# Substitutions in a nanobody against a four-helix-bundle protein

The target was a PA2169 family four-helix-bundle protein from Methylococcaceae.

Target sequence: MTNEETISVLNDLIEVSKDGEREFHDCAEEVTDPELLNFFTKTSQRCAEGAAMLQEQVRRLGGEPETEGSFSGAAHRMWVNLKSAVTGADKTSILKECERGEQHAVEAYEKALQEDLPPDVREMVEMQHNGVIANMERVHTLLQGQMQQ

Starting nanobody, numbered sequentially rather than by an antibody scheme: QVQLVETGGGLVQPGGSLRLSCTASGFFFMHYSMNWVRQAPGKGLEWLSGITGIAGITRYADSVKGRFTISRDNAKNTLYLQMNSLQPDDTAVYFCAKSRRSAAFGNTGLSGIDYWGQGTQVTVSS

Here is the predicted structure of the unmutated complex.
């Protein structure tokens, strides 16, 4: 892949990560449940750290990294649904919307990893992908705890 | 524990079709790429096809491309292999296999596979 093609893939992932950073941070400011507060806070920080690493790779390749999230309608609707569920304070509904949000992130990483990325870029993207998977498994575990109550 | 249970094998005539199923349990099925691998009598393992967890991106070995179709139903935790235009050299034990990572497939030497089913026998003969 050319540097320009690699930069385009990384910028798509930066957009996803910046969306997550902002939206999970906003959700953390509204929830009162300690378990959800911890989840949103840690997830926002993971997104911020992931975006910063991707941005550094874009600069190393000679590009201008994305600094803001996506303006896509699909991404916007997904975050509106999560924030609405947070306002309603229904923990099961909140966790279901978190699952949908993490599925979107996993999908973006799956698509990026089908590209012929340079080996060092691939390793970093794989590491971040594993982190998103681990986070989605945490959401599923939290949902299972709700269903037993 | 991770369990993968294949069904749908059997005897079929040349040119026939079979559909294999694999029911998964013990892990979050939709997080992981899944694979079909076969072992013909007296031969080594041959990776056939893989599919990613969420986006459903598929890959095929050249030997089966155009004849076999991999699919998954994440709501049922089930992996499928539709096999068409079967020939005697397709005779093998067919295994369902879980990738360690959601974007990795077993097409480069199977090191990316961490769990295997017991296999189901497919026999193609007249």
């Amino acid at each position: 892949m050319t540097n320009e093609e690699t930069i385009s893939v990384l910028n798509d992932l930066i957009e996803v990560s910046k969306d997550g950073e902002r939206e999970f941070h906003d959700c953390a400011e509204e929830v009162t449940d300690p378990e959800l507060l911890n989840f949103f806070t840690k997830t926002s920080q993971r997104c911020a750290e992931g975006a910063a690493m991707l941005q550094e790779q874009v600069r190393r390749l000679g590009g201008e990294p994305e600094t803001e999230g996506s303006f896509s309608g699909a991404a916007h609707r997904m975050w509106v649904n999560l924030k609405s569920a947070v306002t309603g304070a229904d923990k099961t509904s909140i966790l279901k919307e978190c699952e949908r949000g993490e599925q979107h992130a996993v999908e973006a990483y799956e698509k990026a990893l089908q590209e012929d990325l340079p080996p060092d870029v691939r390793e970093m993207v794989e590491m971040q992908h594993n982190g998103v998977i681990a986070n989605m498994e945490r959401v599923h575990t939290l949902l299972q705890g709700q269903m037993q109550q | 524990q991770v369990q993968l249970v294949e069904t749908g094998g059997g005897l079929v005539q040349p040119g026939g079709s079979l559909r294999l199923s694999c029911t998964a349990s013990g892990f979050f099925f939709m997080h992981y790429s899944m694979n079909w691998v076969r072992q013909a009598p007296g031969k080594g393992l041959e990776w056939l096809s893989g599919i990613t967890g969420i986006a459903g991106i598929t890959r095929y070995a050249d030997s089966v491309k155009g004849r076999f179709t991999i699919s998954r139903d994440n709501a049922k935790n089930t992996l499928y292999l539709q096999m068409n235009s079967l020939q005697p050299d397709d005779t093998a034990v067919y295994f369902c296999a879980k990738s360690r990572r959601s974007a990795a497939f077993g097409n480069t030497g199977l090191s990316g596979i961490d769990y295997w089913g017991q296999g189901t026998q497919v026999t193609v003969s007249s």

Nothing here was measured; all structures and outcomes were computational predictions.

## Design 1: T52A and A103S

Binder T52, in CDR2, hydrogen-bonded to target E110, while A103, in CDR3, grazed target L113 and H129. In a word, the prediction for T52A with A103S was worse. The variant could not be placed reliably on the target. Losing the threonine hydroxyl was a plausible cost, but the two effects could not be separated.

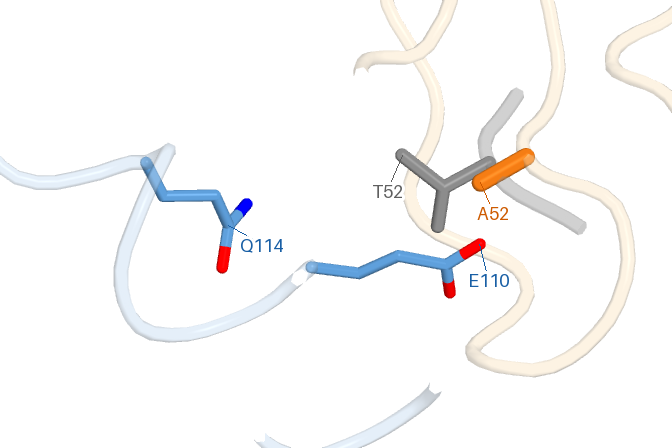
T52A near target E110 and Q114, with the old side chain gray, the new one orange and target residues blue. Only one of the repeated predictions is pictured each time, with dashes for its possible hydrogen bonds; the text counts only contacts that most of the models share.

## Design 2: N107L

Binder N107, in CDR3, made no consistent contact with the target. For the binder carrying N107L, predicted association was disfavored relative to the running best, still the starting design. Its binding position was uncertain, and the contacts did not explain the loss.

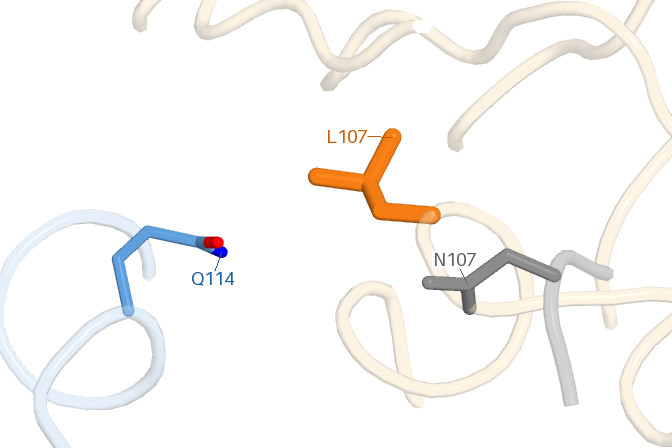
N107L near target Q114, with the variant laid onto the earlier design's pose.

## Design 3: H31F and G53K

Binder H31, in CDR1, lay against target I133, M136, E137 and H140 and hydrogen-bonded to E137. G53, in CDR2, brushed target E110. In the variant with H31F and G53K, the modelled interaction was weakened, and no dependable arrangement emerged. Phenylalanine cannot make histidine's hydrogen bond, and lysine needs far more room than glycine, so either could have been responsible.

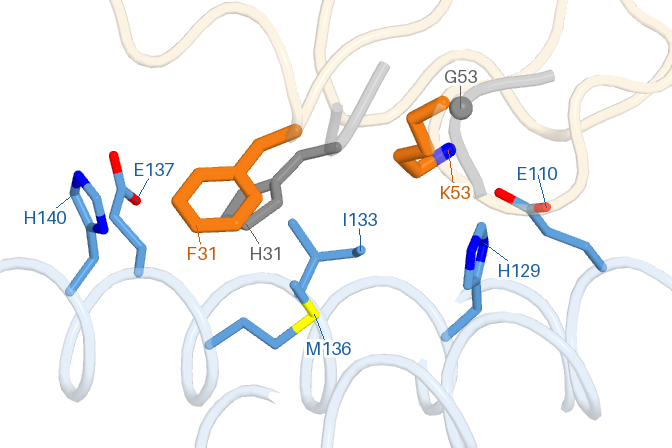
H31F and G53K with target E110, H129, I133, M136, E137 and H140.

## Design 4: G53H

G53H changed only the binder glycine beside target E110. The predicted result was worse, with no well-defined complex. The ring may have crowded the interface, or the loop may have needed a backbone shape that glycine adopts most easily.

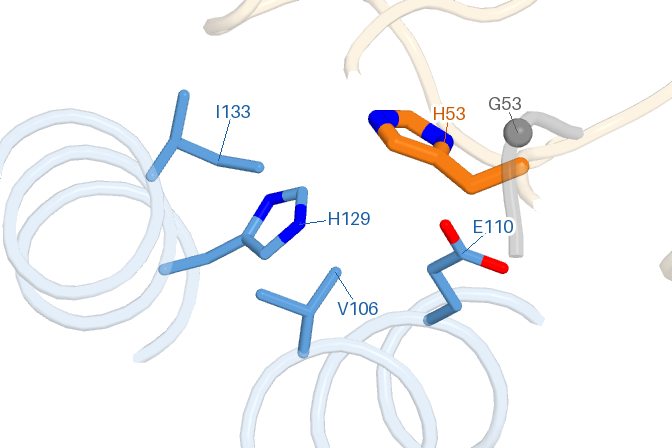
G53H laid onto the earlier pose, with target V106, E110, H129 and I133.

## Design 5: Y32M and I57T

Binder Y32, in CDR1, hydrogen-bonded to target E137, and I57, in CDR2, rested on target K111 and Q114. With Y32M and I57T, computed association was less favorable than for the running best. The new contacts could not be assigned. Removing the tyrosine hydroxyl, shrinking the isoleucine's nonpolar surface, or both may have mattered.

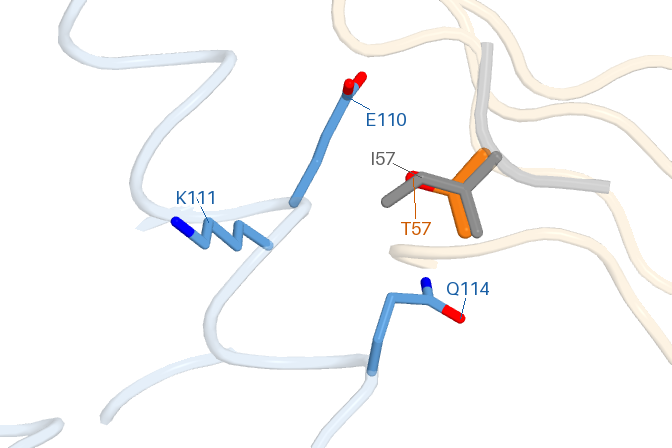
I57T with target E110, K111 and Q114.

## Design 6: F28H and H31N

In CDR1, binder F28 leaned on target E137 and H140, which H31 also contacted along with I133 and M136. With F28H and H31N together, the predicted interaction was weakened. The binder's placement was unresolved. Both substitutions reduced the nonpolar surface available to this patch, but this design alone could not assign the blame.

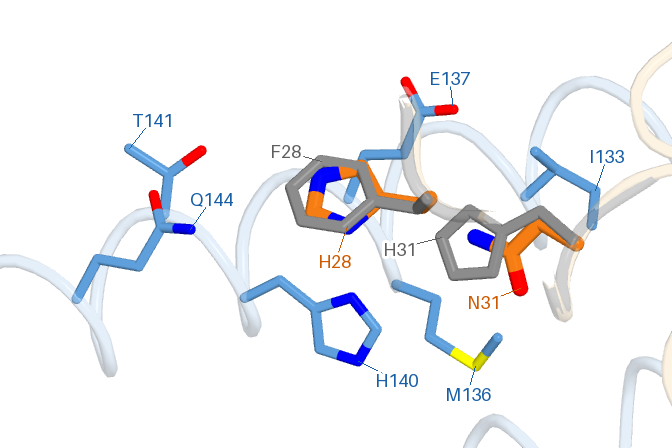
F28H and H31N laid onto the earlier pose, near target I133, M136, E137 and H140.

## Design 7: H31N

H31N alone replaced the binder histidine bonded to target E137, leaving F28 intact. The prediction, in a word, was better, and this became the running best.

N31 kept a hydrogen bond to target E137 and packing against I133 and M136, while binder F28 gained contact with M136. The smaller residue may have let the phenylalanine settle closer. By comparison, F28H looked like the liability in design 6.

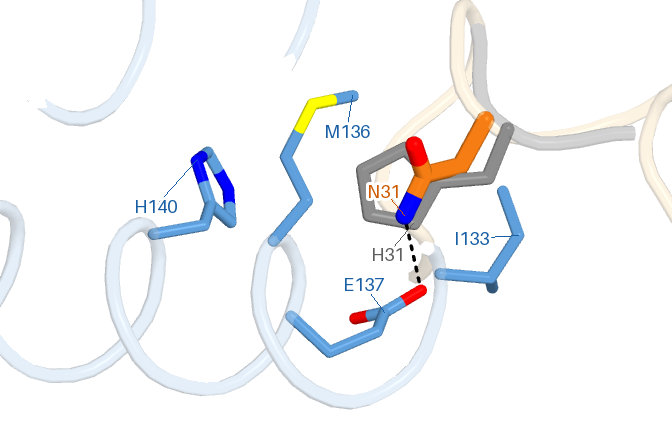
H31N with target I133, M136, E137 and H140.

## Design 8: N31L and S102G

N31L replaced the new asparagine that bonded to target E137, and S102G removed a CDR3 serine that hydrogen-bonded to target E110 and H129. For the binder carrying both, predicted association was favored over the running best, and both were carried forward.

L31 lost the hydrogen bond but nestled against target V106, I133 and M136, a nonpolar patch suited to leucine. G102 skimmed target E126, H129 and N130, and binder R101 gained a hydrogen bond to N130. Better hydrophobic packing, a repositioned CDR3, or both may have outweighed the lost bonds.

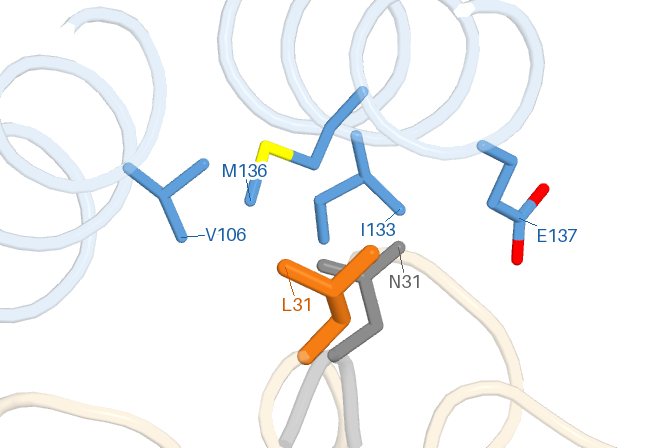
N31L with target V106, I133, M136 and E137.

## Design 9: G53N

In the running best, the backbone of binder G53 hydrogen-bonded to target E110. In the G53N variant, the modelled interaction was greatly weakened, leaving no trustworthy geometry. As with histidine, adding a side chain probably disturbed the loop's close fit around that glutamate.

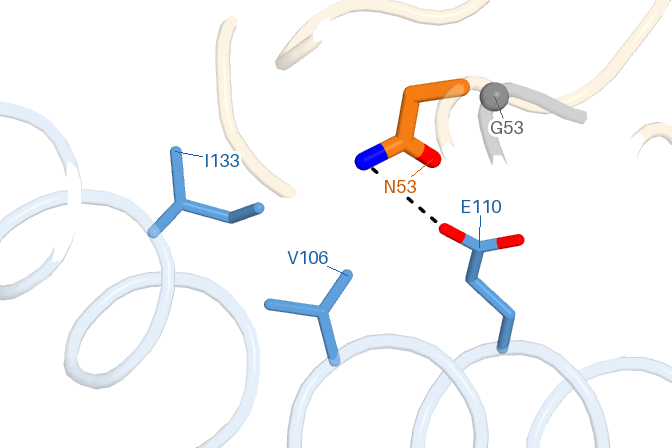
G53N with target V106, E110 and I133.

## Design 10: G56N

Binder G56, in CDR2, had only glancing contact with target E110. The predicted effect of G56N was about neutral, and it was not kept. N56 made no persistent target contact, suggesting that it had room but nothing to grip.

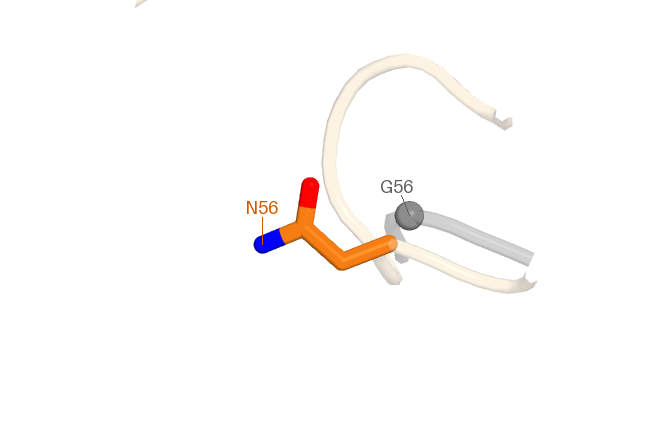
G56N, with no target residue close enough to be drawn.

## Design 11: G53T and G56Y

Both binder glycines sat by target E110, G53 bonding through its backbone and G56 scarcely reaching it. With G53T and G56Y, predicted association was strongly disfavored relative to the running best. No reliable complex emerged. Crowding at position 53 would fit the earlier results, although the tyrosine could also have contributed.

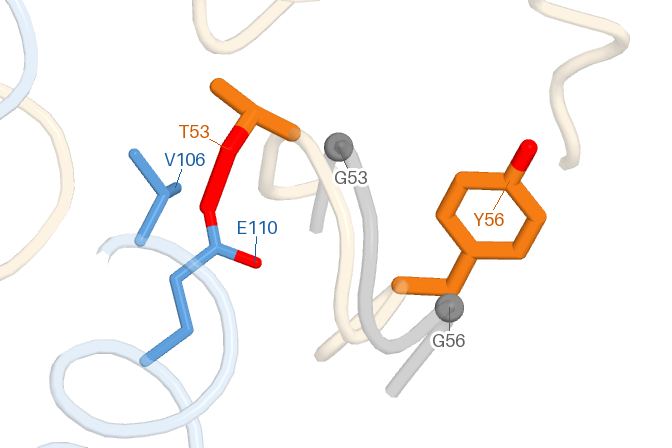
G53T and G56Y with target V106 and E110.

## Design 12: A104R

Binder A104, in CDR3, lightly touched target R122 and E126. In the A104R variant, the computed interaction was weakened. R104 packed against both and formed a salt bridge with E126, but also brought its positive charge close to R122. Repulsion and the cost of shedding water may have exceeded the benefit of the bridge.

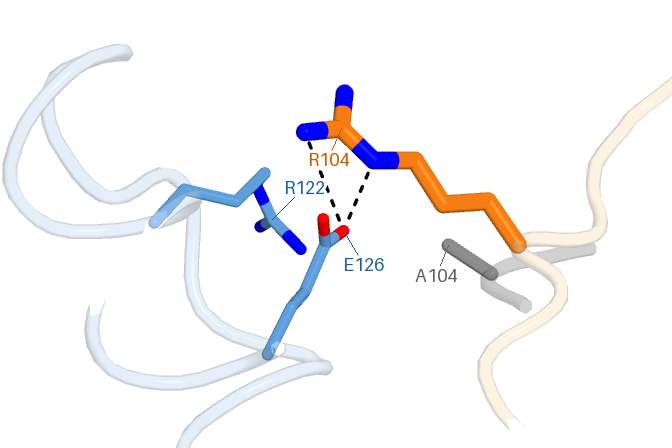
A104R with target R122 and E126.

## Design 13: A55L

Binder A55, in CDR2, sat against target E110 and K111, with a backbone hydrogen bond to E110. The predicted verdict on A55L was better, and it joined the running best.

L55 kept those contacts and also reached target E107. Leucine probably covered more of the hydrocarbon stems of these charged residues. That apparently compensated for packing lost between binder M30 and target Q103, and between binder I57 and target K111.

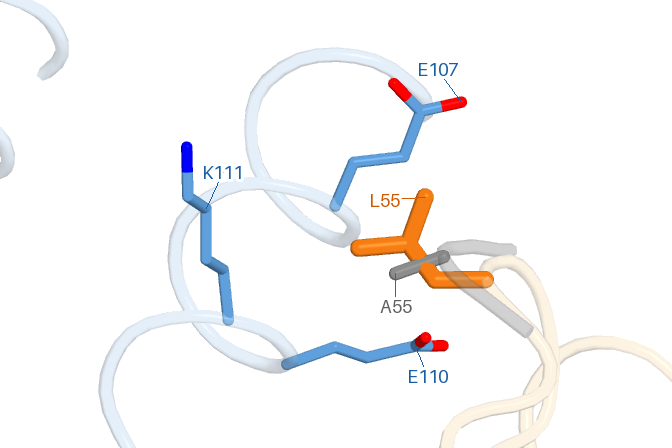
A55L with target E107, E110 and K111.

## Design 14: F105K

Binder F105, in CDR3, only just reached target Q114. For the binder carrying F105K, predicted association was far less favorable than for the running best.

K105 grazed target L113, Q114 and R122, and two backbone hydrogen bonds disappeared: binder R101 to target N130, and binder G102 to target H129. The phenylalanine may have supported the loop's shape, or a positive charge near R122 may have displaced the loop.

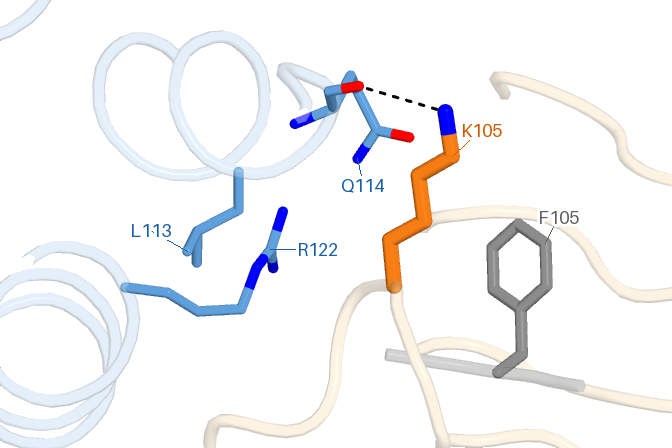
F105K with target L113, Q114 and R122, the old binder laid onto the new pose.

## Design 15: G102S

G102S restored serine where the binder's backbone now hydrogen-bonded to target H129. In this variant, the predicted interaction was greatly weakened.

S102 merely brushed target N130. Binder F105 gained packing against target L113 and Q114, but binder T52 lost its packing on E110, R59 its bond to the Q114 backbone, and R101 its backbone bond to N130. Glycine thus mattered on its own in this background, probably by letting CDR3 lie close to the helix.

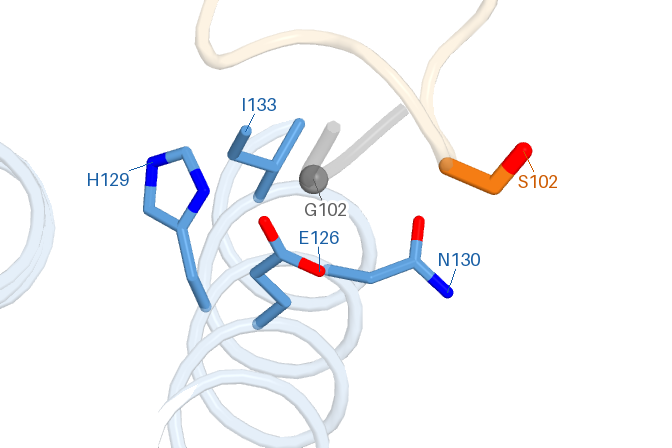
G102S with target E126, H129, N130 and I133.

## The overall best and what this target wants

Design 13 was the overall best, differing from the start by H31L, A55L and S102G. It was predicted to be far better than the starting nanobody, with moderate confidence in its modelled interface.

Final sequence: QVQLVETGGGLVQPGGSLRLSCTASGFFFMLYSMNWVRQAPGKGLEWLSGITGILGITRYADSVKGRFTISRDNAKNTLYLQMNSLQPDDTAVYFCAKSRRGAAFGNTGLSGIDYWGQGTQVTVSS

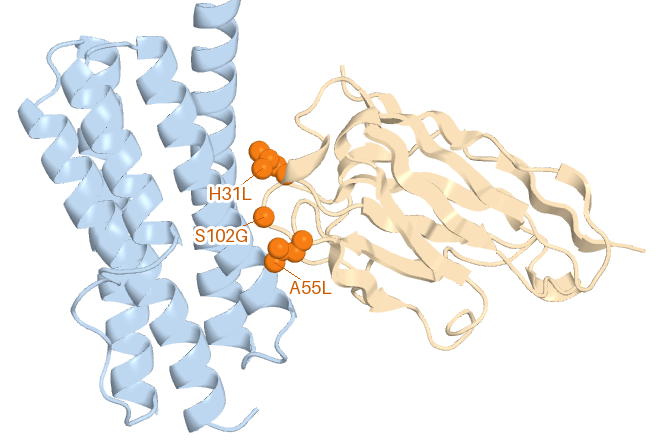
The final complex, with the target pale blue, the binder pale orange and side chains that differ from the start as orange spheres.

The predictions favored a binder that engaged the target's helices with all three loops. In CDR1, that meant nonpolar side chains, with F28 on target M136 and H140 and L31 on I133, M136 and E137, plus a hydrogen-bond donor, Y32, for E137.

In CDR2, they favored surrounding target E110 with hydrogen bonds from the T52 hydroxyl and the backbone of I54 and L55, while keeping glycine at 53. Aliphatic I54, L55 and I57 covered the target's helical face from Q103 to Q114, and binder R59 bonded to Q114.

In CDR3, they favored glycine at 102 against target H129 and phenylalanine over lysine at 105. Binder R101, never varied, hydrogen-bonded to target N130 and formed a salt bridge with E137.

The predictions argued against adding side chains at binder positions 53 and 102, and against positive charge at 104 or 105, near target R122.